# Fitting a minibinder to a bacterial protein-tyrosine-phosphatase

How can a small helical protein cover greasy side chains while also satisfying the charges and backbone groups around them? This site on a protein-tyrosine-phosphatase from a Gammaproteobacteria bacterium poses that problem, with leucines on a helix and a loop where phenylalanine sits among charged residues.

Target sequence: MKPIKVMFVCMGNICRSPTAHGIFQNLLDEAKLSSQILVESSGTTGYHSGESPDHRACSTAIQAGVNLSSLRAQQITSKDYLEQAYILAMDCTNLSNLLCQCPDEYKEKIRLLLDYHPDKFLTEVPDPYYGGDKGFEKVFEMLQVACVELLTKIKQNHQL

Starting binder: NKKKKKFEIVFKYMRIVQKRYQQVDKEAKNGKDKEAKSKEKKELEKMLEILKEILRLLKKKYFN

This is the structural model for those sequences.
Amino acid sequence: MKPIKVMFVCMGNICRSPTAHGIFQNLLDEAKLSSQILVESSGTTGYHSGESPDHRACSTAIQAGVNLSSLRAQQITSKDYLEQAYILAMDCTNLSNLLCQCPDEYKEKIRLLLDYHPDKFLTEVPDPYYGGDKGFEKVFEMLQVACVELLTKIKQNHQL
Amino acid sequence: NKKKKKFEIVFKYMRIVQKRYQQVDKEAKNGKDKEAKSKEKKELEKMLEILKEILRLLKKKYFN
């Protein structure tokens, strides 16, 4: 059986998407699904490629038991559009950039992550880069709720 | 890129609706006219549903 591949995407892959990646990895480990579902993250740009996640994202995550220290920024590739079952954008800019680059036959895989959030008035994960510590905490909370619902939906879709 | 701009415009309006909803909700909590605020909240919900449907159609057009 081929594993189900899930990719979280923001612009630089140093704040939002690595946080979602780490949260989702912990959820997979706890559910004992890490061999059936593989999680990655990337950016729409390569500007930060090879860099560790933003230290504020790391600090916020570790307070909740989520370790981001091994993650490194990368840019989404054409192979990702083919191989990923789920490609989850953080905001409108991420979404539109991905849709512009993605081959037509794979565009249905690309959705906003917060489509999975139960609050219908939340649609985008804000970029916390220029905010204070409070911004990183709010982003973490949004991602946590959305990732739980995402995993529930993936389990339903794939009878896990 | 006209399709990208259409996406951005829809999201701009969605953010305006969301911001107004939050403000109306705060005003209702402060004891201002609850029935009028409840009606406005329902109208904002309908506007958000329409904007989300427009987004779904725009995404579908990119694929077909």

All structures and outcomes are computed rather than measured, with binding changes reflecting how a predictive model rates each variant's interface. Each step alters the parent sequence, meaning the best design so far. Binder residues run from 1 to 64, and every residue numbered above 90 is the target's.

## Step 1: K4→E and K52→N

In the binder's first helix, K4 lies against target S96 and C100 and hydrogen-bonds to N97. In the second, K52 bonds to the K120 backbone. What happens when both lysines go?

The variant is predicted to bind worse and is dropped. It cannot be placed reliably on the target, so lost hydrogen bonds and altered charge are only possible explanations.

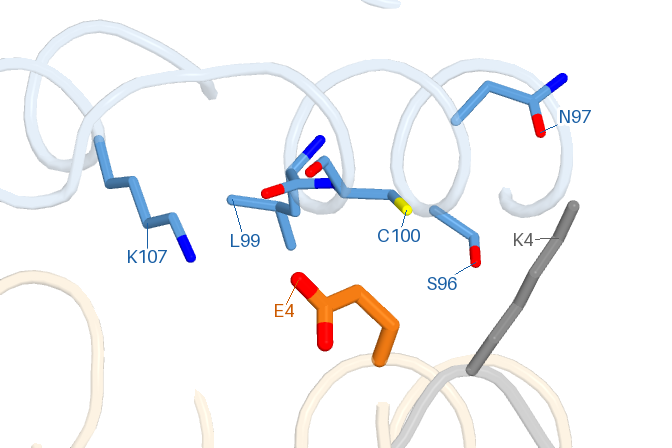
K4→E near target S96, N97 and C100, with the old side chain gray, the new one orange and target residues blue. Dashes in these pictures mark polar contacts in a single prediction; some don't hold up in repeat predictions, and the text doesn't count them.

## Step 2: L48→E

L48, in the second helix, rests against target F121. Can glutamate take its place?

The calculation disfavors it, and leucine stays. No dependable pose emerges, but burying a carboxylate against an aromatic ring is probably costly.

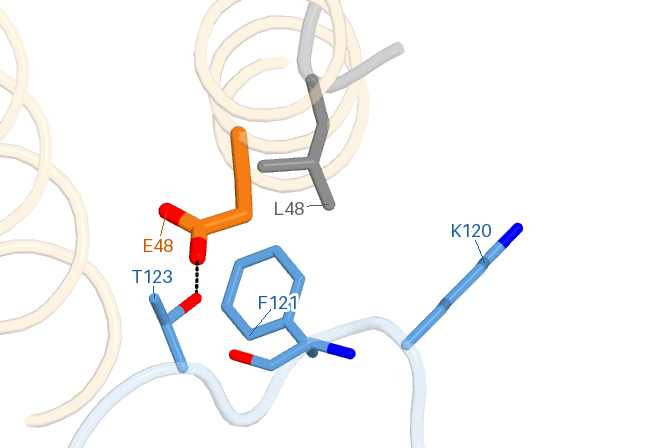
L48→E beside target K120, F121 and T123.

## Step 3: L48→H and K59→M

L48 touches F121, while K59, farther along the same helix, bonds to the I110 backbone close to positively charged R111. How does this pair fare?

It is predicted to be beneficial, and both substitutions enter the parent sequence. H48 retains the F121 contact and hydrogen-bonds to the K120 backbone, while M59 settles against L95. The new bond, the nonpolar packing or relief of charge repulsion could each contribute.

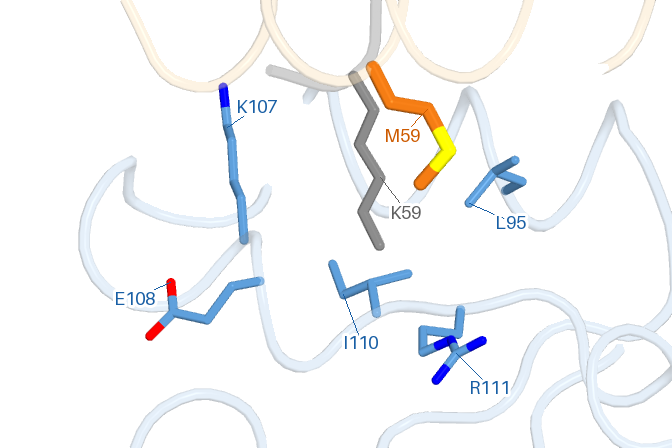
K59→M among target L95, I110 and R111.

## Step 4: N30→K and H48→F

N30, in the first helix, has no lasting target contact, whereas H48 engages K120 and F121. What do lysine and phenylalanine change?

The predicted effect is neutral, so neither is kept. K30 finds no partner, F48 lies against K120, F121 and T123, and K4 loses touch with C100. Broader packing may offset histidine's lost hydrogen bond.

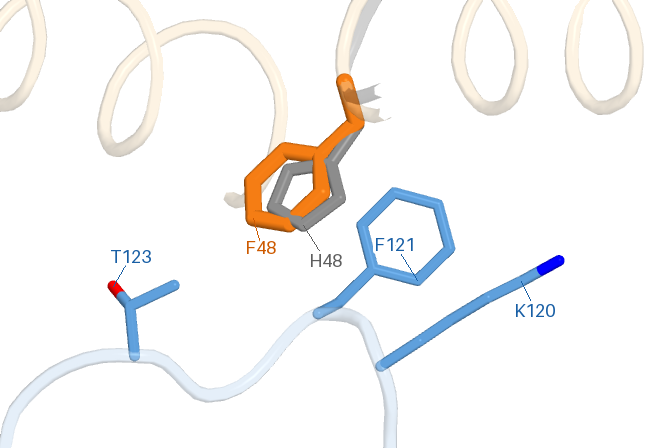
H48→F beside target K120, F121 and T123.

## Step 5: E49→D

E49, in the second helix, has no consistent partner on the target. Does a shorter acid matter?

Predicted binding is about the same, and the parent sequence stands. D49 also stays unengaged. Elsewhere, K52 gains a salt bridge to D115 and K4 loses its C100 contact.

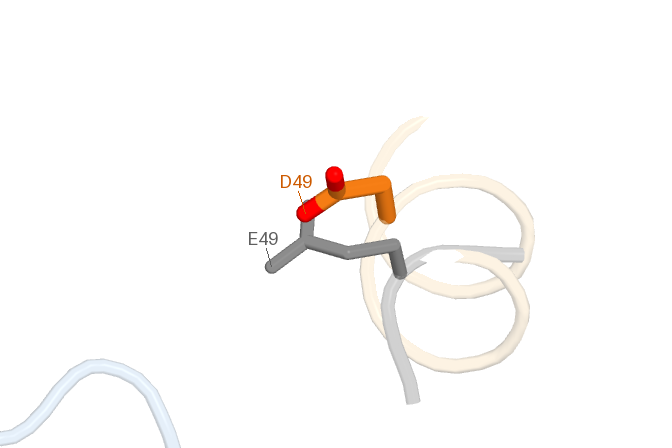
E49→D, with no target residue near enough to be drawn.

## Step 6: F7→I

F7, in the first helix, leans on target L99. What if a branched side chain replaces the ring?

The calculation is indifferent, and F7 remains. I7 only grazes C92, S96 and L99, suggesting that the ring's packing is dispensable.

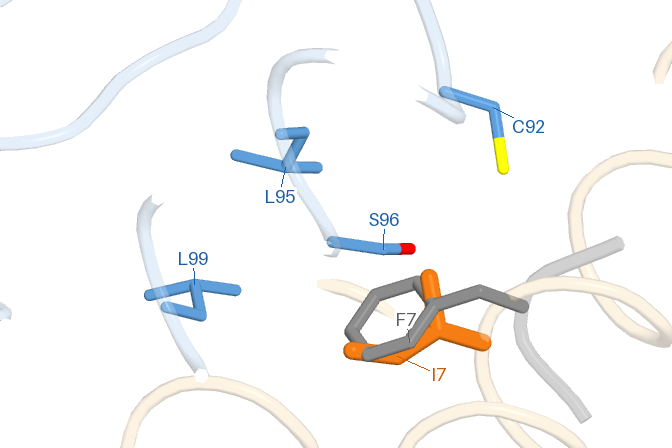
F7→I near target C92, L95, S96 and L99.

## Step 7: E45→S

E45, in the second helix, lies against F121. What follows from trimming it to serine?

The substitution is predicted to be neutral and is set aside. S45 hardly reaches F121, so glutamate's contact probably contributes little.

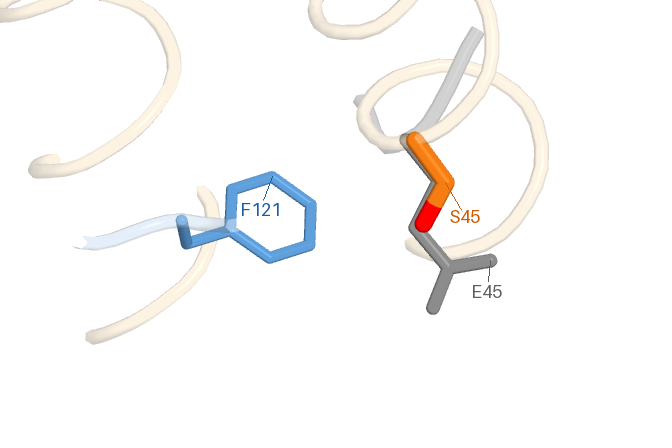
E45→S beside target F121.

## Step 8: F7→A and F63→L

F7 meets L99, and F63, in the binder's terminal loop, meets K107 and E108. What does removing both rings do?

The result is a far poorer predicted binder, with no reliable pose, and is discarded. Alanine may leave too little nonpolar bulk where isoleucine suffices, but the effect of L63 cannot be separated out.

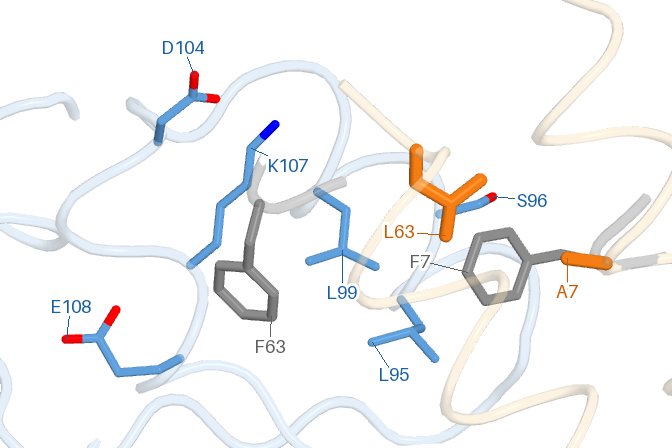
F7→A and F63→L laid onto the earlier design's pose, near target L95, L99, K107 and E108.

## Step 9: Q22→Y

Q22, in the first helix, makes no sustained contact with the target. How does tyrosine compare?

It is expected to help and is carried forward. Y22 hydrogen-bonds to D119 and fits against D119, F121 and L122. A ring tipped with a hydroxyl seems well matched to this partly greasy, partly charged loop.

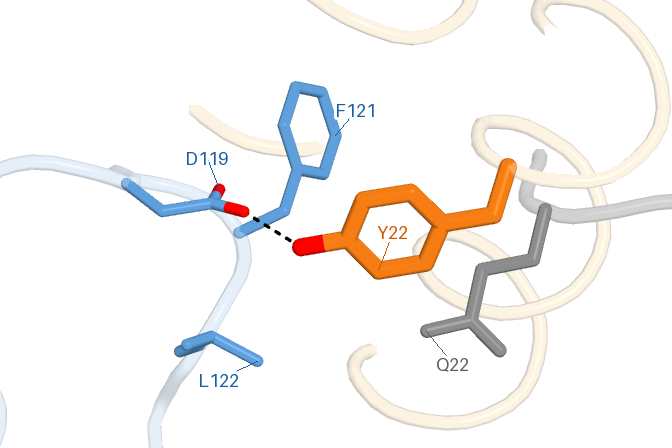
Q22→Y beside target D119, F121 and L122.

## Step 10: E49→D

E49 still lacks a steady partner, but the parent sequence now carries Y22. What does aspartate do here?

This time the calculation favors it, and it is kept. D49 forms a salt bridge with K120 that is absent in step 5. Y22 may seat the target loop so that the charges can pair.

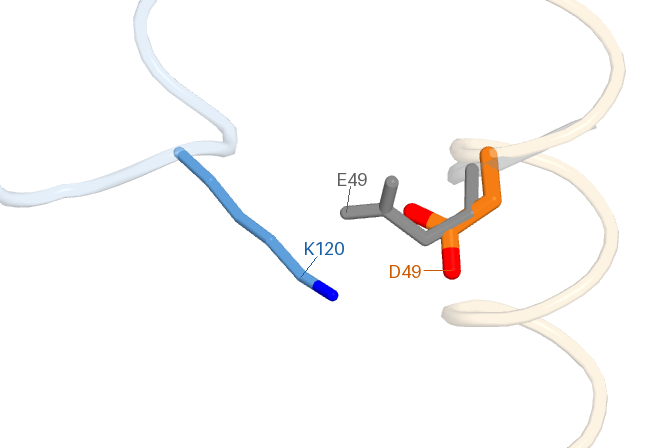
E49→D beside target K120.

## Step 11: E45→S and Y62→F

E45 touches F121. Y62, in the terminal loop, contacts L99 and K107 and bonds to K107 through its own backbone. What comes of changing both?

The variant is predicted to bind better and becomes the parent sequence. S45 now hydrogen-bonds to K120, while F62 preserves tyrosine's contacts. Perhaps D49 positions K120 for serine, although removing tyrosine's hydroxyl could also matter.

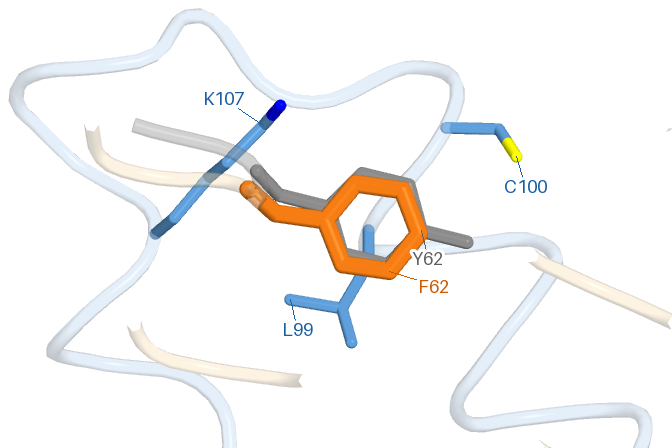
Y62→F near target L99, C100 and K107.

## Step 12: F7→I

In this parent sequence, F7 contacts both L95 and L99. How does isoleucine fare now?

Predicted binding is again essentially unchanged, and F7 stays. I7 merely brushes C92 and L99, further suggesting that close packing here is optional.

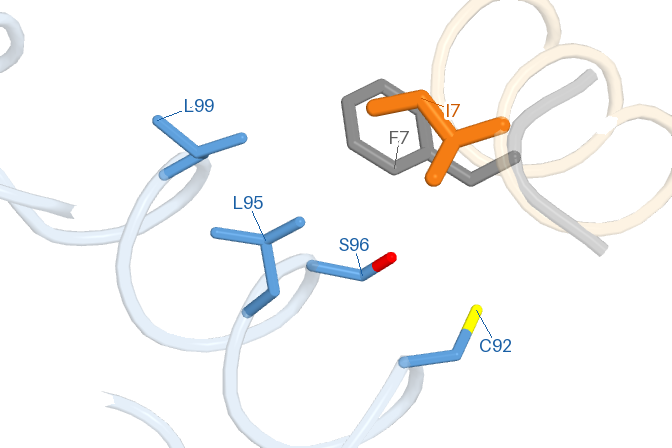
F7→I alongside target C92, L95, S96 and L99.

## Step 13: F63→K

F63 lies against the charged pair K107 and E108. What happens when it becomes charged itself?

Lysine is predicted to be beneficial and is adopted. K63 rests against D104, and neighboring N64 gains hydrogen bonds to D104, K107 and the C102 backbone, while F62 loses its bond to K107. A flexible cation may suit this polar patch by letting the tail resettle.

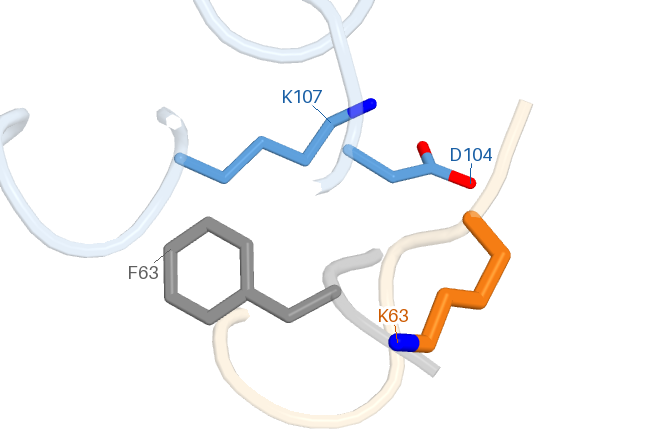
F63→K near target D104 and K107, with the old binder laid onto the new pose.

## Step 14: F11→G and N64→Q

F11, in the first helix, nestles among C92, L95, L112 and E124. Terminal N64 bonds to D104, K107 and the backbones of C100 and C102. What do glycine and glutamine bring?

They are expected to hurt severely, and neither is retained. G11 scarcely reaches C92 and E124, Q64 only skims D104, and Q18 and S45 lose hydrogen bonds despite some new packing nearby. Glycine probably leaves a cavity and loosens the helix, but the tail's lost bonds may share the blame.

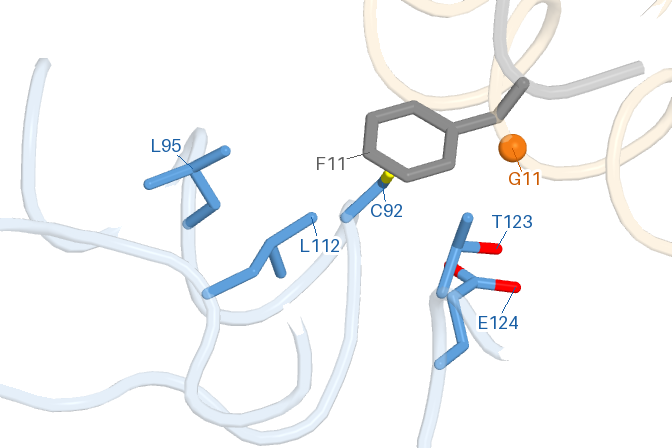
F11→G among target C92, L95, L112 and E124.

## Step 15: F7→I and V24→A

F7 contacts L95 and L99, while V24, also in the first helix, has no stable target contact. What is their combined effect?

This is a better predicted binder, so both substitutions are kept. I7 lightly touches C92 and L99, and A24 remains unengaged. E8 gains contact with C92, and F62 trades packing against K107 for a backbone hydrogen bond to it. These shifts do not clearly explain the gain or assign it to either substitution.

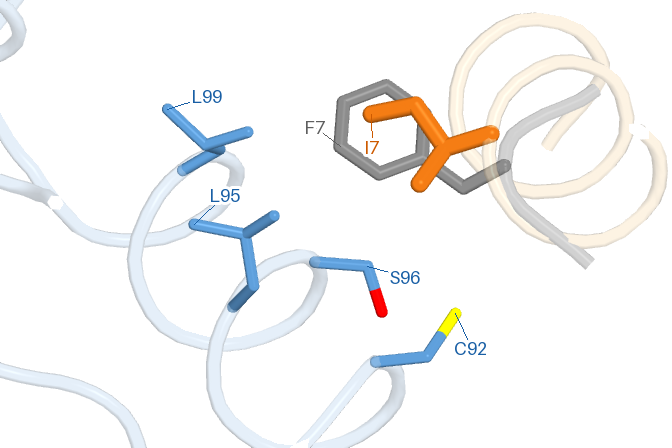
F7→I facing target C92, L95, S96 and L99.

## Step 16: Y22→L and N64→H

Y22 bonds to D119 and touches F121 and L122, while N64 bonds to C100, C102, D104 and K107. How do leucine and histidine compare?

The calculation strongly disfavors them, leaving the parent sequence unchanged. L22 has no lasting contact, and H64 keeps only the bond to the C100 backbone. Loosening two separate attachment points is the likely cause.

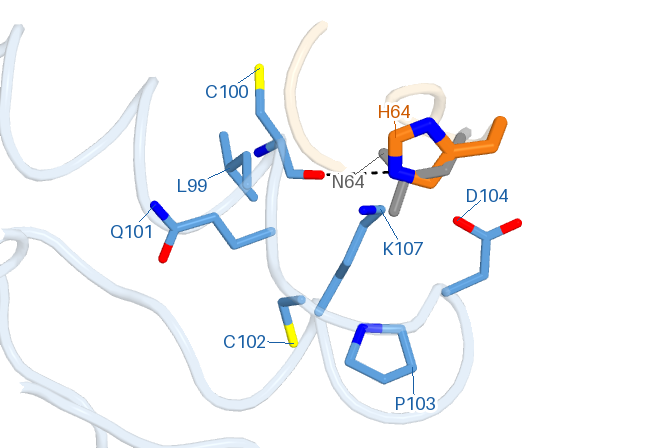
N64→H near target C100, C102, D104 and K107.

## Step 17: E8→I and R15→N

In the first helix, E8 touches C92 and R15 forms a salt bridge with E124. What if both become uncharged?

The pair is predicted to be highly deleterious and is rejected. No trustworthy pose is available. Asparagine cannot make the salt bridge, which is a plausible cause, though I8 may contribute.

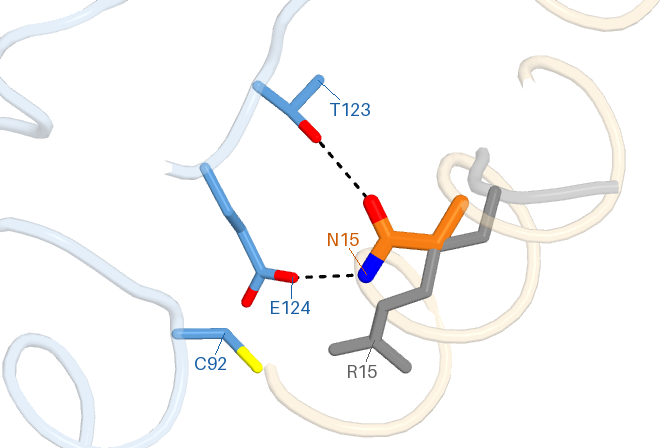
R15→N near target C92, T123 and E124.

## Step 18: D49→P

D49 pairs with target K120 from within the second helix. What does proline do there?

It is predicted to bind worse, so D49 stays. The salt bridge disappears, along with hydrogen bonds from Q18 and S45, although M14 and V17 gain packing. Both the missing charge and proline's tendency to distort helices could be responsible.

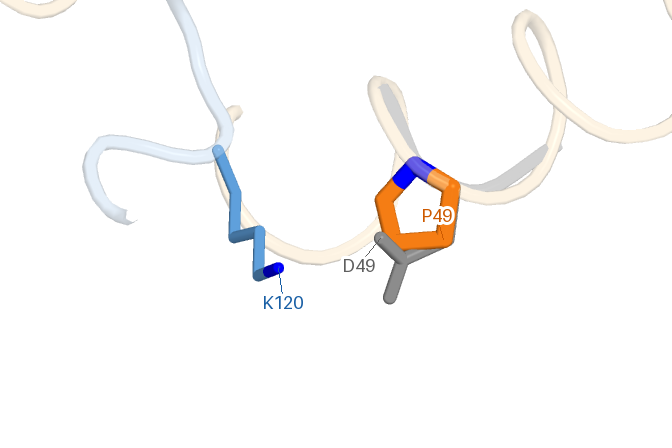
D49→P beside target K120.

## Step 19: V17→E and L44→N

V17, in the first helix, and L44, in the second, each just brush F121. Does making them polar matter?

The variant is predicted to bind far worse and is not kept. E17 has no steady contact, and N44 still grazes F121. Elsewhere, H48 loses packing against K120, and N64 loses its bonds to C100 and C102. The original residues may support the binder's own fold, since their faint target contacts hardly explain the loss.

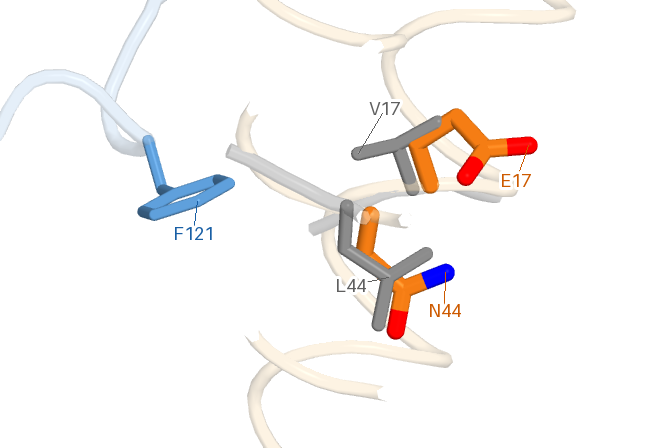
V17→E and L44→N near target F121.

## The resulting design

The best design comes from step 15 and is predicted to bind far better than the start, with a confidently modelled interface. It carries F7→I, Q22→Y, V24→A, E45→S, L48→H, E49→D, K59→M, Y62→F and F63→K.

Final sequence: NKKKKKIEIVFKYMRIVQKRYYQADKEAKNGKDKEAKSKEKKELSKMHDILKEILRLLMKKFKN

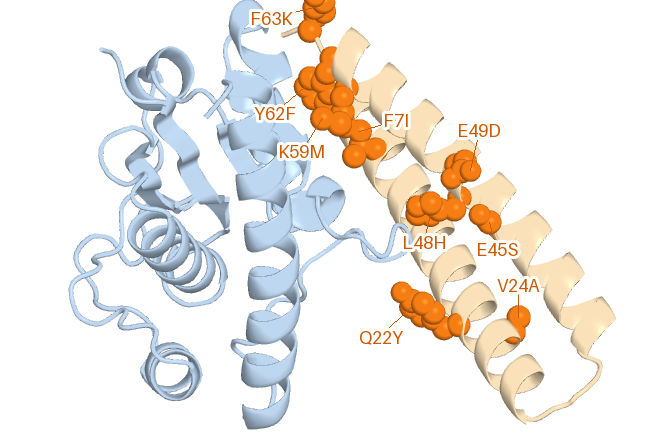
The whole final complex, with the target pale blue, the binder pale orange and side chains that differ from the start as orange spheres.

## What this target wants from a binder

The predictions favor nonpolar cover for target C92, L95, L99 and L112, supplied by binder F11, M59 and F62. Position 7 accepts phenylalanine or isoleucine. Around target F121 they favor rings: Y21, a tyrosine at 22 that also bonds to D119, and histidine or phenylalanine at 48.

Polar partners surround this packing. In the favored model, binder R15 pairs with target E124, D49 and S45 with K120, and K52 with D115, while K4 and Q18 add hydrogen bonds. At the tail, the predictions favor lysine at 63 beside D104, with N64 bonding to both backbone and charged groups.

They disfavor glutamate at 48 and proline at 49. Paired substitutions, where blame is less certain, also warn against stripping 7 or 11 to a tiny side chain, making 17 and 44 polar, or giving up the polar contacts of K4, R15, Y22, K52 and N64. Context matters too: aspartate at 49 is predicted to be neutral before Y22 arrives and beneficial afterward.